# A nanobody against the helical face of an HPt domain

A lysine near the end of the target chain sits among a tyrosine, a tryptophan, an asparagine and an aspartate of the starting nanobody. The target is an HPt domain-containing protein from Bacteroidota, and this lysine belongs to a largely helical site that mixes charged and hydrophobic side chains.

Target sequence: MEHYKHINVELLNEVVDGSKELIRDLAEMFFNQAPIFSLQLDELNSKKDFVALGKLAHKIKGSVSTLGMDKIASKMKELETIAKQGLDQEKYPELIQYFKTTSKDAMVELNDLLKRL

Starting nanobody: QVQLVESGGGLVQAGGSLRLSCAASGSISRIGIIGWYRQAPGKQRELVAAIVDDEYINYADSVKGRFTLSRDNAKNTVYLQMNSLKPEDTAVYYCNVGYITDYWGQGTQVTVSS

Structure prediction before any mutation:
């Protein structure tokens, strides 16, 4: 079993009940969604639509949690919490940049995982 | 449909440098993951470096600071600059275009002598 920095493979296998096909489906969804999430996070922050930013962070948190990406999920939970209240706005760029960068590292790991199934 | 051709491999002494090229024929117009894998004798193929969406580069820990991945979109070519080479870098290096599709080149041999 490969050990990754951003993907908890044990948890992912538990979620999919060992289904390799479901792992492929979830991975493909994430590959398609992550670039879109990145653009949407930037747009909502630049528009100062912080309620929508918080809702998007919640959605992202769910998606990455399903893929065993606990660190990304934790950062999106932080963004969700503070954005919904309009608090700590100076942190939003760094939390968004964390997602944009770390999701790409996770995509590389997920792509590598797919090659080993 | 994409064909990948690696070049630039060879024999080099430890501490030396090589530059690998991966020329793609056909359309690579999508968001994807493009990069290099390597396989040493008796070992599994491992990721060396990858570009995600033409903007973000991920490196294996074993090559960080020594290898540099770059892309020339006009030539549809990906490069791997390998500096400070070690005998442990000896492997066949493969170019790969992945995630939705999985295209591989035939590989180029890199041999680093003591």
């Amino acid at each position: 079993m490969e050990h990754y920095k951003h993907i908890n493979v044990e948890l992912l296998n538990e979620v999919v009940d060992g289904s390799k096909e479901l792992i492929r489906d979830l991975a493909e969804m994430f590959f398609n969604q992550a670039p879109i999430f990145s653009l949407q996070l930037d747009e909502l922050n630049s528009k100062k639509d912080f309620v929508a930013l918080g809702k998007l962070a919640h959605k992202i948190k769910g998606s990455v949690s399903t893929l065993g990406m606990d660190k990304i999920a934790s950062k999106m939970k932080e963004l969700e919490t503070i954005a919904k209240q309009g608090l700590d706005q100076e942190k939003y760029p760094e939390l968004i940049q964390y997602f944009k960068t770390t999701s790409k590292d996770a995509m590389v790991e997920l792509n590598d995982l797919l090659k080993r199934l | 449909q994409v064909q990948l051709v690696e070049s630039g491999g060879g024999l080099v002494q430890a501490g030396g440098s090589l530059r690998l090229s991966c020329a793609a024929s056909g359309s690579i117009s999508r968001i994807g993951i493009i990069g290099w894998y390597r396989q040493a004798p008796g070992k599994q193929r491992e990721l060396v470096a990858a570009i995600v969406d033409d903007e973000y580069i991920n490196y294996a820990d074993s090559v960080k600071g020594r290898f540099t991945l770059s892309r020339d979109n006009a030539k549809n070519t990906v490069y791997l600059q390998m500096n400070s080479l070690k005998p442990e870098d000896t492997a066949v290096y493969y170019c790969n275009v992945g995630y939705i599709t999985d295209y591989w080149g035939q590989g180029t041999q890199v041999t680093v002598s003591s």

However plausible they seem, all structures and binding outcomes here are computed, not measured. Numbering is sequential along each chain and follows no antibody scheme, and residues belong to the nanobody unless marked as the target's. Each design is made from the best so far, called the working design, and compared with it.

## CDR2 and the neighbouring binding loops

Does E to V at position 55 undermine the working design? No, it is predicted to keep pace. E55 in CDR2 lies against target K104 and forms a salt bridge with it, whereas valine makes no lasting contact. That bridge seems dispensable here, but the change is not kept.

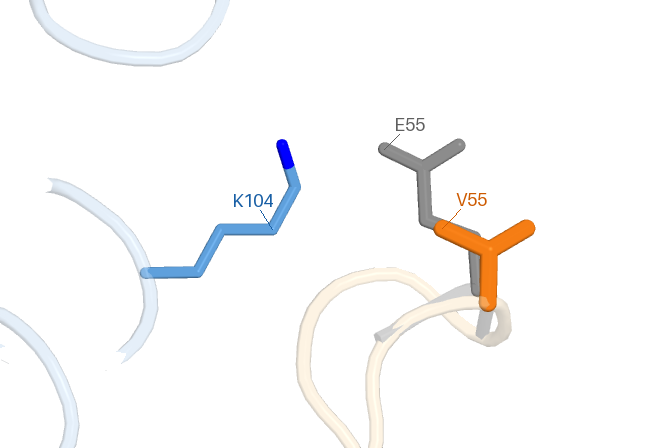
E to V at position 55 beside target K104, with the old side chain gray, the new one orange and the target blue. Dashes in these pictures mark polar contacts in a single prediction; the discussion ignores those that don't recur across predictions.

What's the verdict on V to I at position 52, N to H at 58 and Y to E at 99? Unfavourable, with far weaker predicted binding. Originally, V52 touches target K104 and M107, N58 hydrogen-bonds to target D105, and Y99 in CDR3 rests on target F31. The variant has no reliable placement, so its contacts cannot identify the cause.

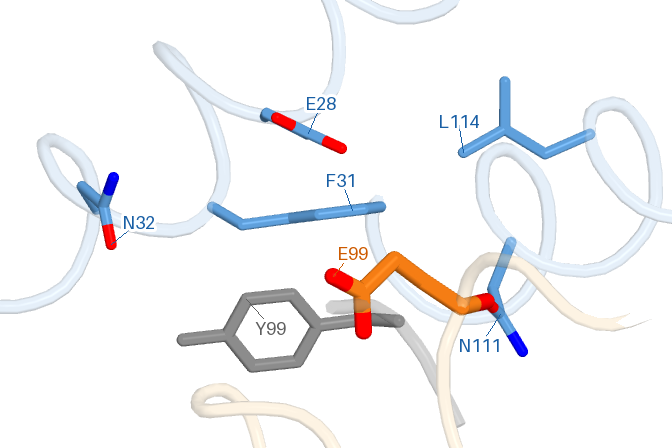
Y to E at position 99, with target E28, F31 and N111.

Does binding go down after I to K at position 31, Y to H at 56 and D to N at 102? Yes, predicted binding falls sharply, and no trustworthy complex emerges. I31 in CDR1 has no stable contact to lose, but Y56 hydrogen-bonds to target D105 and D102 pairs with target K115. Neutralizing that aspartate may contribute.

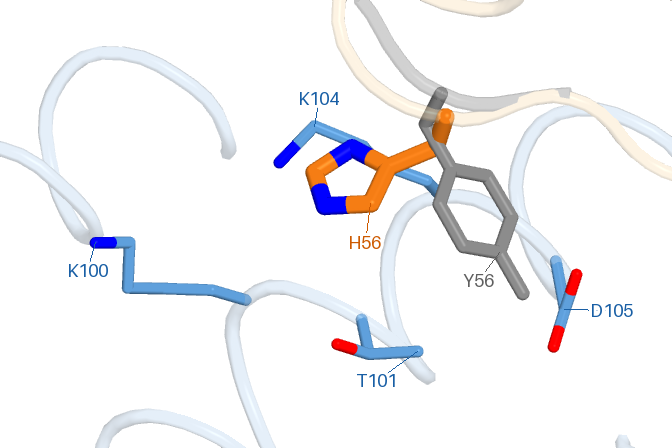
Y to H at position 56, overlaid on the earlier pose near target T101, K104 and D105.

How do A to G at position 50, E to Y at 55 and Y to L at 56 affect affinity? They are predicted to lower it greatly, leaving the binding geometry uncertain. Glycine removes the methyl group facing target V108, tyrosine lacks the charge that pairs with target K104, and leucine cannot hydrogen-bond to target D105. These costs cannot be separated.

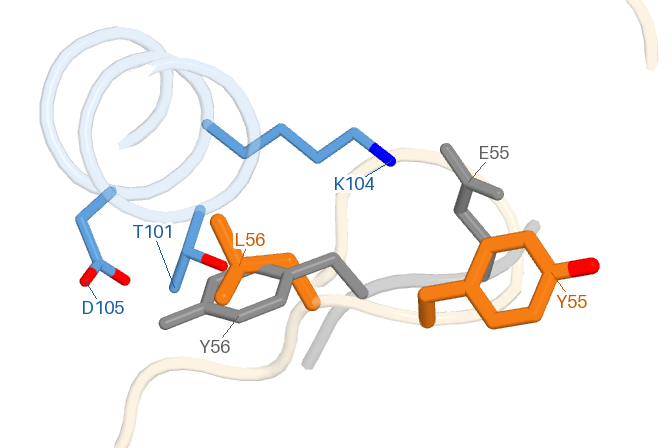
Y to L at position 56 and E to Y at 55, with target T101, K104 and D105.

Does the design with Y to R at position 56 hold the target more tightly? Seemingly not; its modelled grip stays similar. Arginine still lies along target T101 and K104, and replaces the hydrogen bond to target D105 with a salt bridge. I33 also gains contact with target V108. Another polar partner appears acceptable here, though the working design keeps tyrosine.

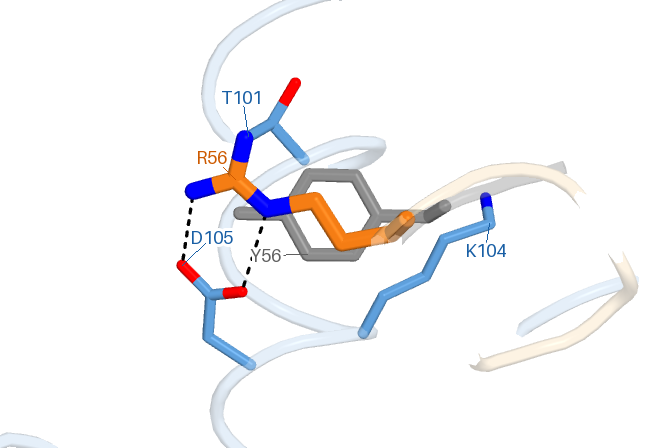
Y to R at position 56, with target T101, K104 and D105.

## CDR3 and CDR2 along the target helix

Is combining I to D at position 31, N to T at 58 and Y to I at 99 an improvement or a regression? A large predicted regression, without a dependable pose. Threonine may not reach target D105 as N58 does, and isoleucine lacks the ring that Y99 sets against target F31. Neither explanation is isolated.

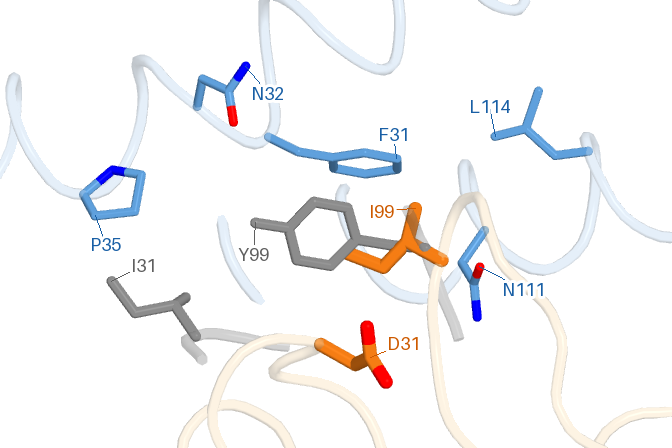
Y to I at position 99 and I to D at 31, with target F31, P35 and N111.

Do Y to H at position 56, N to G at 96 and Y to F at 99 undermine the working design? Yes, severely, according to the prediction. The original residues hydrogen-bond to target D105, K115 and N111 respectively, the last through its backbone. Glycine removes a polar side chain and might loosen CDR3, but the new arrangement is too uncertain to tell.

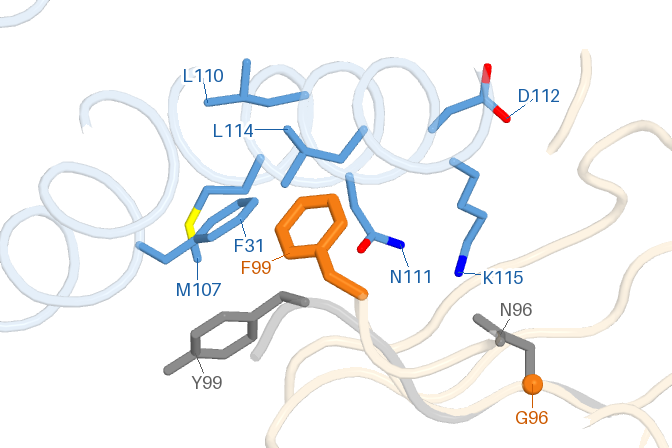
Y to F at position 99 and N to G at 96, overlaid on the earlier pose near target F31, N111 and K115.

What's the verdict on D to G at position 53, E to M at 55 and N to L at 58? Unfavourable: computed binding is far weaker, with no convincing placement. D53 only grazes target P35 and M107, while E55 and N58 engage target K104 and D105. Stripping these polar groups together may suit the charged surface poorly.

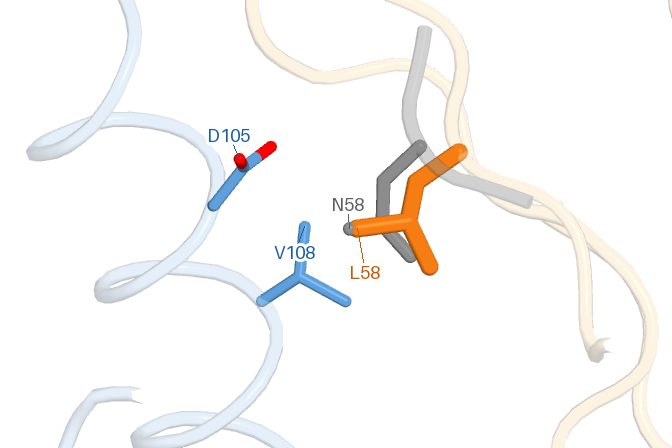
N to L at position 58, with target D105 and V108.

Does binding drop after N to T at position 96? Yes, it is predicted to drop. Threonine keeps the hydrogen bond to target K115 and adds packing there, but the Y99 backbone loses its bond to target N111. A branched side chain may nudge CDR3 out of position.

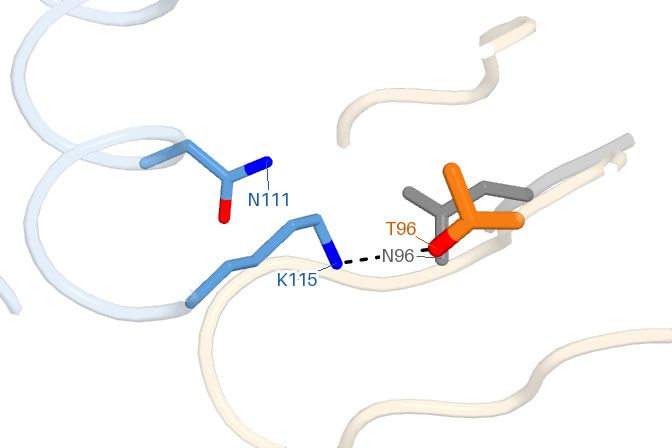
N to T at position 96, with target N111 and K115.

## Around target D105 and V108

How do I to R at position 31, Y to L at 56 and N to M at 58 alter affinity? Expected affinity is much lower, and the pose is unresolved. Position 31 starts without a steady partner, but Y56 and N58 both hydrogen-bond to target D105. Their hydrophobic replacements could leave its carboxylate unsatisfied.

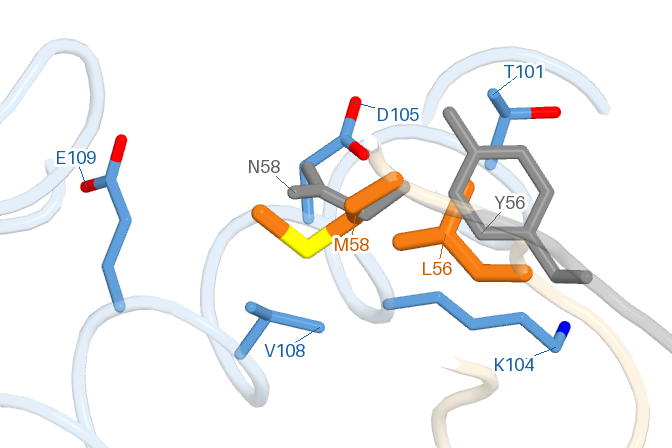
Y to L at position 56 and N to M at 58, overlaid on the earlier pose near target K104, D105 and V108.

Does Y to F at position 56 give a tighter hold? Seemingly not; the predicted grip loosens. Phenylalanine preserves the packing against target T101, K104 and D105 but loses the hydrogen bond to that aspartate. Since only a hydroxyl is removed, this bond probably matters.

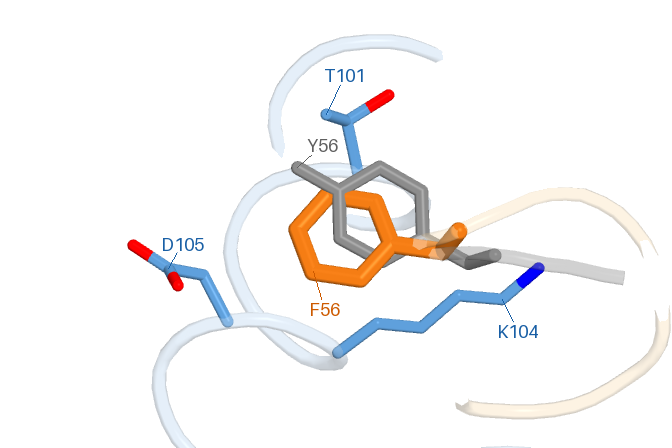
Y to F at position 56, with target T101, K104 and D105.

Is Y to H at position 56, alone, an improvement or a regression? A predicted improvement, and it becomes the working design. The smaller polar ring still touches target T101 and K104 and hydrogen-bonds to target D105. Elsewhere, I33 reaches target V108 and D53 forms a salt bridge with target K104, although Y99 loses its backbone bond to target N111. Histidine may let the interface settle more favourably, which suggests that the earlier designs containing it suffer from their accompanying changes.

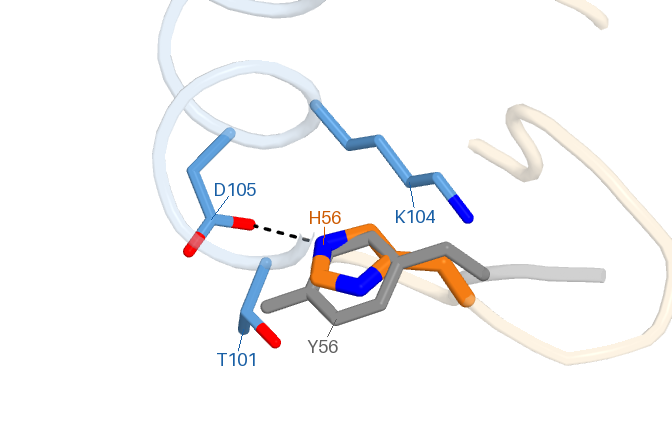
Y to H at position 56, with target T101, K104 and D105.

Do A to P at position 50, N to G at 58 and N to T at 96 undermine the new working design? Yes, predicted binding is far poorer, with no credible pose. A50 and N58 both touch target V108, and N96 bonds to target K115. Proline and glycine may disturb the backbone around CDR2, compounding a threonine change already unfavourable alone.

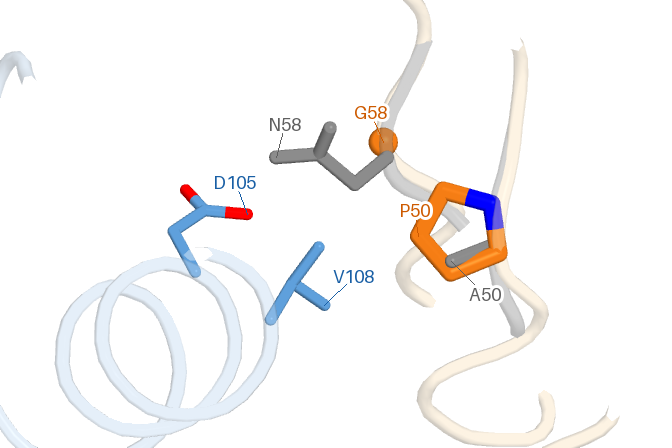
A to P at position 50 and N to G at 58, overlaid on the earlier pose near target D105 and V108.

## The hydrophobic patch and its surroundings

What's the verdict on I to L at position 33? Unfavourable, with weaker modelled binding. I33 in CDR1 fits against target M107, V108 and N111, while leucine retains only the last. Both side chains are hydrophobic and equal in size, so the branching pattern probably matters.

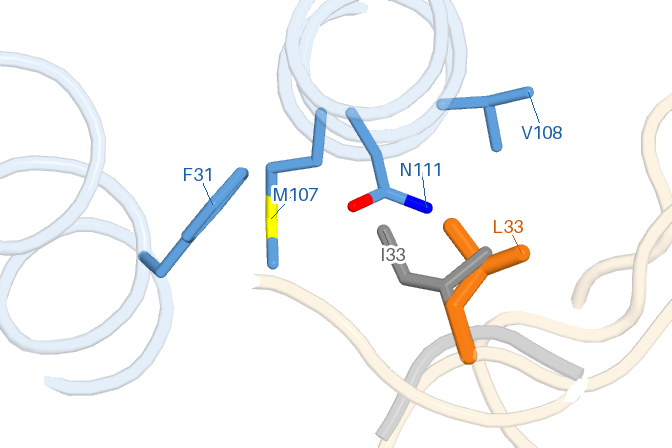
I to L at position 33, with target M107, V108 and N111.

Does binding decline after I to T at position 57? No, it stays about level in the prediction. Neither side chain at this CDR2 position steadily touches the target. The salt bridge between D53 and target K104 disappears without evident cost, and the change is not carried forward.

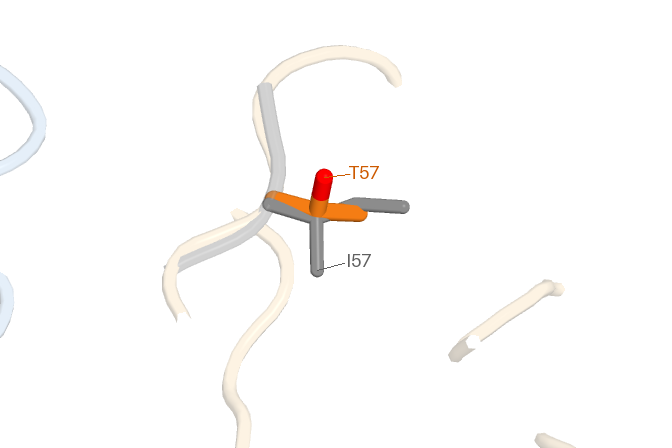
I to T at position 57, with no target residue close enough to draw.

How do I to T at position 33, N to Y at 58 and D to L at 102 affect affinity? They are computed to lower it greatly, and the nanobody cannot be placed with confidence. Threonine offers less hydrophobic surface to target M107 and V108, tyrosine replaces a partner of target D105, and leucine cannot pair with the charge of target K115. No single change can be blamed.

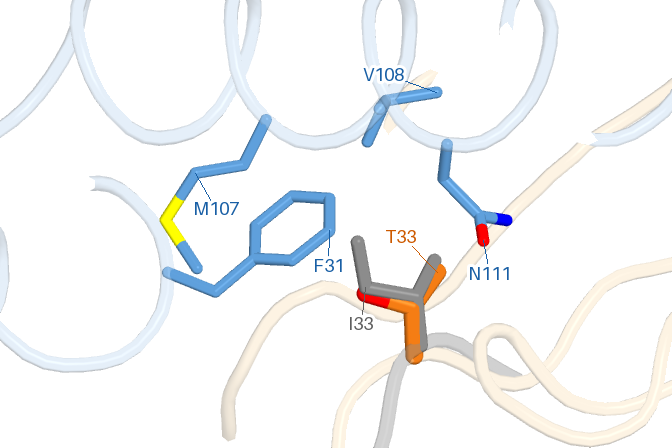
I to T at position 33, overlaid on the earlier pose near target M107, V108 and N111.

Does the design with Y to R at position 99 hold on more tightly? Seemingly not; its computed grip loosens. Tyrosine touches target F31 and N111, whereas arginine keeps the former and forms a salt bridge with target E28. Meanwhile I33 loses contact with target V108, so the new charge pair may not repay the lost packing.

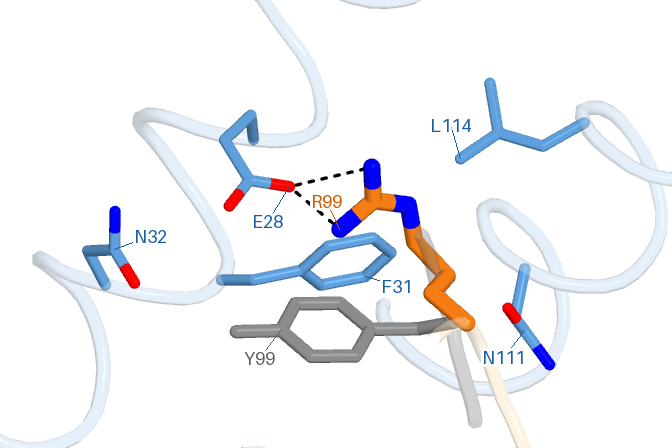
Y to R at position 99, with target E28, F31 and N111.

## CDR2 and the charged side of the helix

Is combining G to A at position 32, E to D at 55 and N to Y at 58 an improvement or a regression? A predicted improvement, and all three changes enter the working design. Position 32 makes no steady contact either way. D55 forms a salt bridge with target K104, which E55 no longer holds at this stage. Y58 gives up asparagine's hydrogen bond to target D105, but spreads across target D105, V108 and E109 and hydrogen-bonds to that glutamate. D102 also gains packing against target K115. Broader coverage and charge pairing may both help, though neither is isolated.

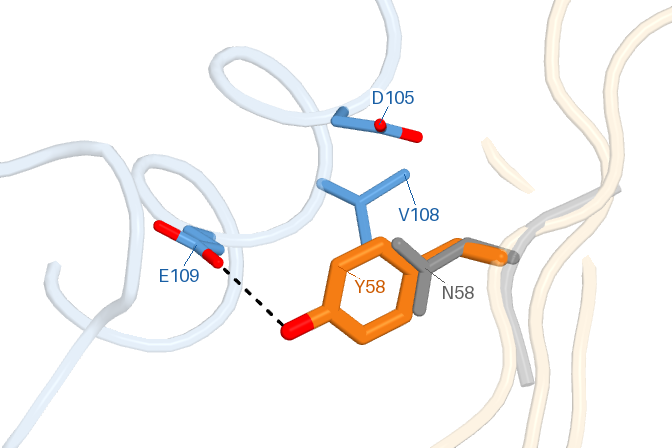
N to Y at position 58, with target D105, V108 and E109.

Do D to R at position 53, Y to I at 58 and I to F at 100 undermine the working design? Yes, by a large predicted margin. R53 loses the salt bridge to target K104, I58 touches target D105 and V108 but loses target E109, and D102 stops packing against target K115. F100 keeps contact with target E28 and adds target F31, apparently too little to compensate.

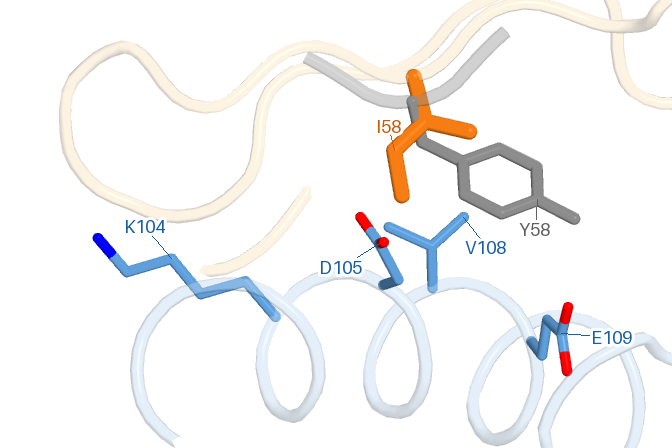
Y to I at position 58, with target D105, V108 and E109.

## The whole interface

The best design overall carries G to A at position 32, E to D at 55, Y to H at 56 and N to Y at 58. It is predicted to bind far better than the start, with a confidently modelled interface.

Final nanobody: QVQLVESGGGLVQAGGSLRLSCAASGSISRIAIIGWYRQAPGKQRELVAAIVDDDHIYYADSVKGRFTLSRDNAKNTVYLQMNSLKPEDTAVYYCNVGYITDYWGQGTQVTVSS

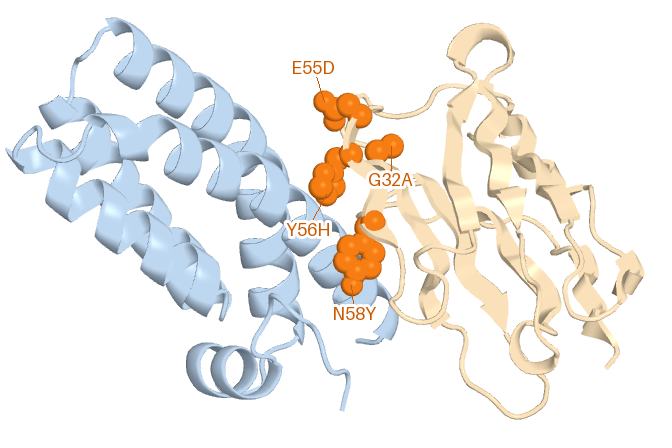
The final complex, with the target pale blue, the nanobody pale orange and the changed side chains as orange spheres.

The predictions favour a hydrophobic centre bordered by matched polar groups. I33 and A50 cover target V108, with isoleucine preferred over leucine at 33, and Y99 meets target F31. Position 56 does best with a hydrogen-bonding partner for target D105, histidine above the others tried. The best combination also has Y58 reaching target E109 and aspartates at 53 and 55 beside target K104, although individual bridges to that lysine can be dispensable.

Target K115 stays surrounded by polar N96, acidic D102 and the framework rings of Y37 and W104, the last two untested by any change. The predictions argue against a purely hydrophobic residue at 56, threonine at 96, arginine at 99 and combined changes that strip away polar partners. An added contact is worth judging by what the rest of the interface gives up for it.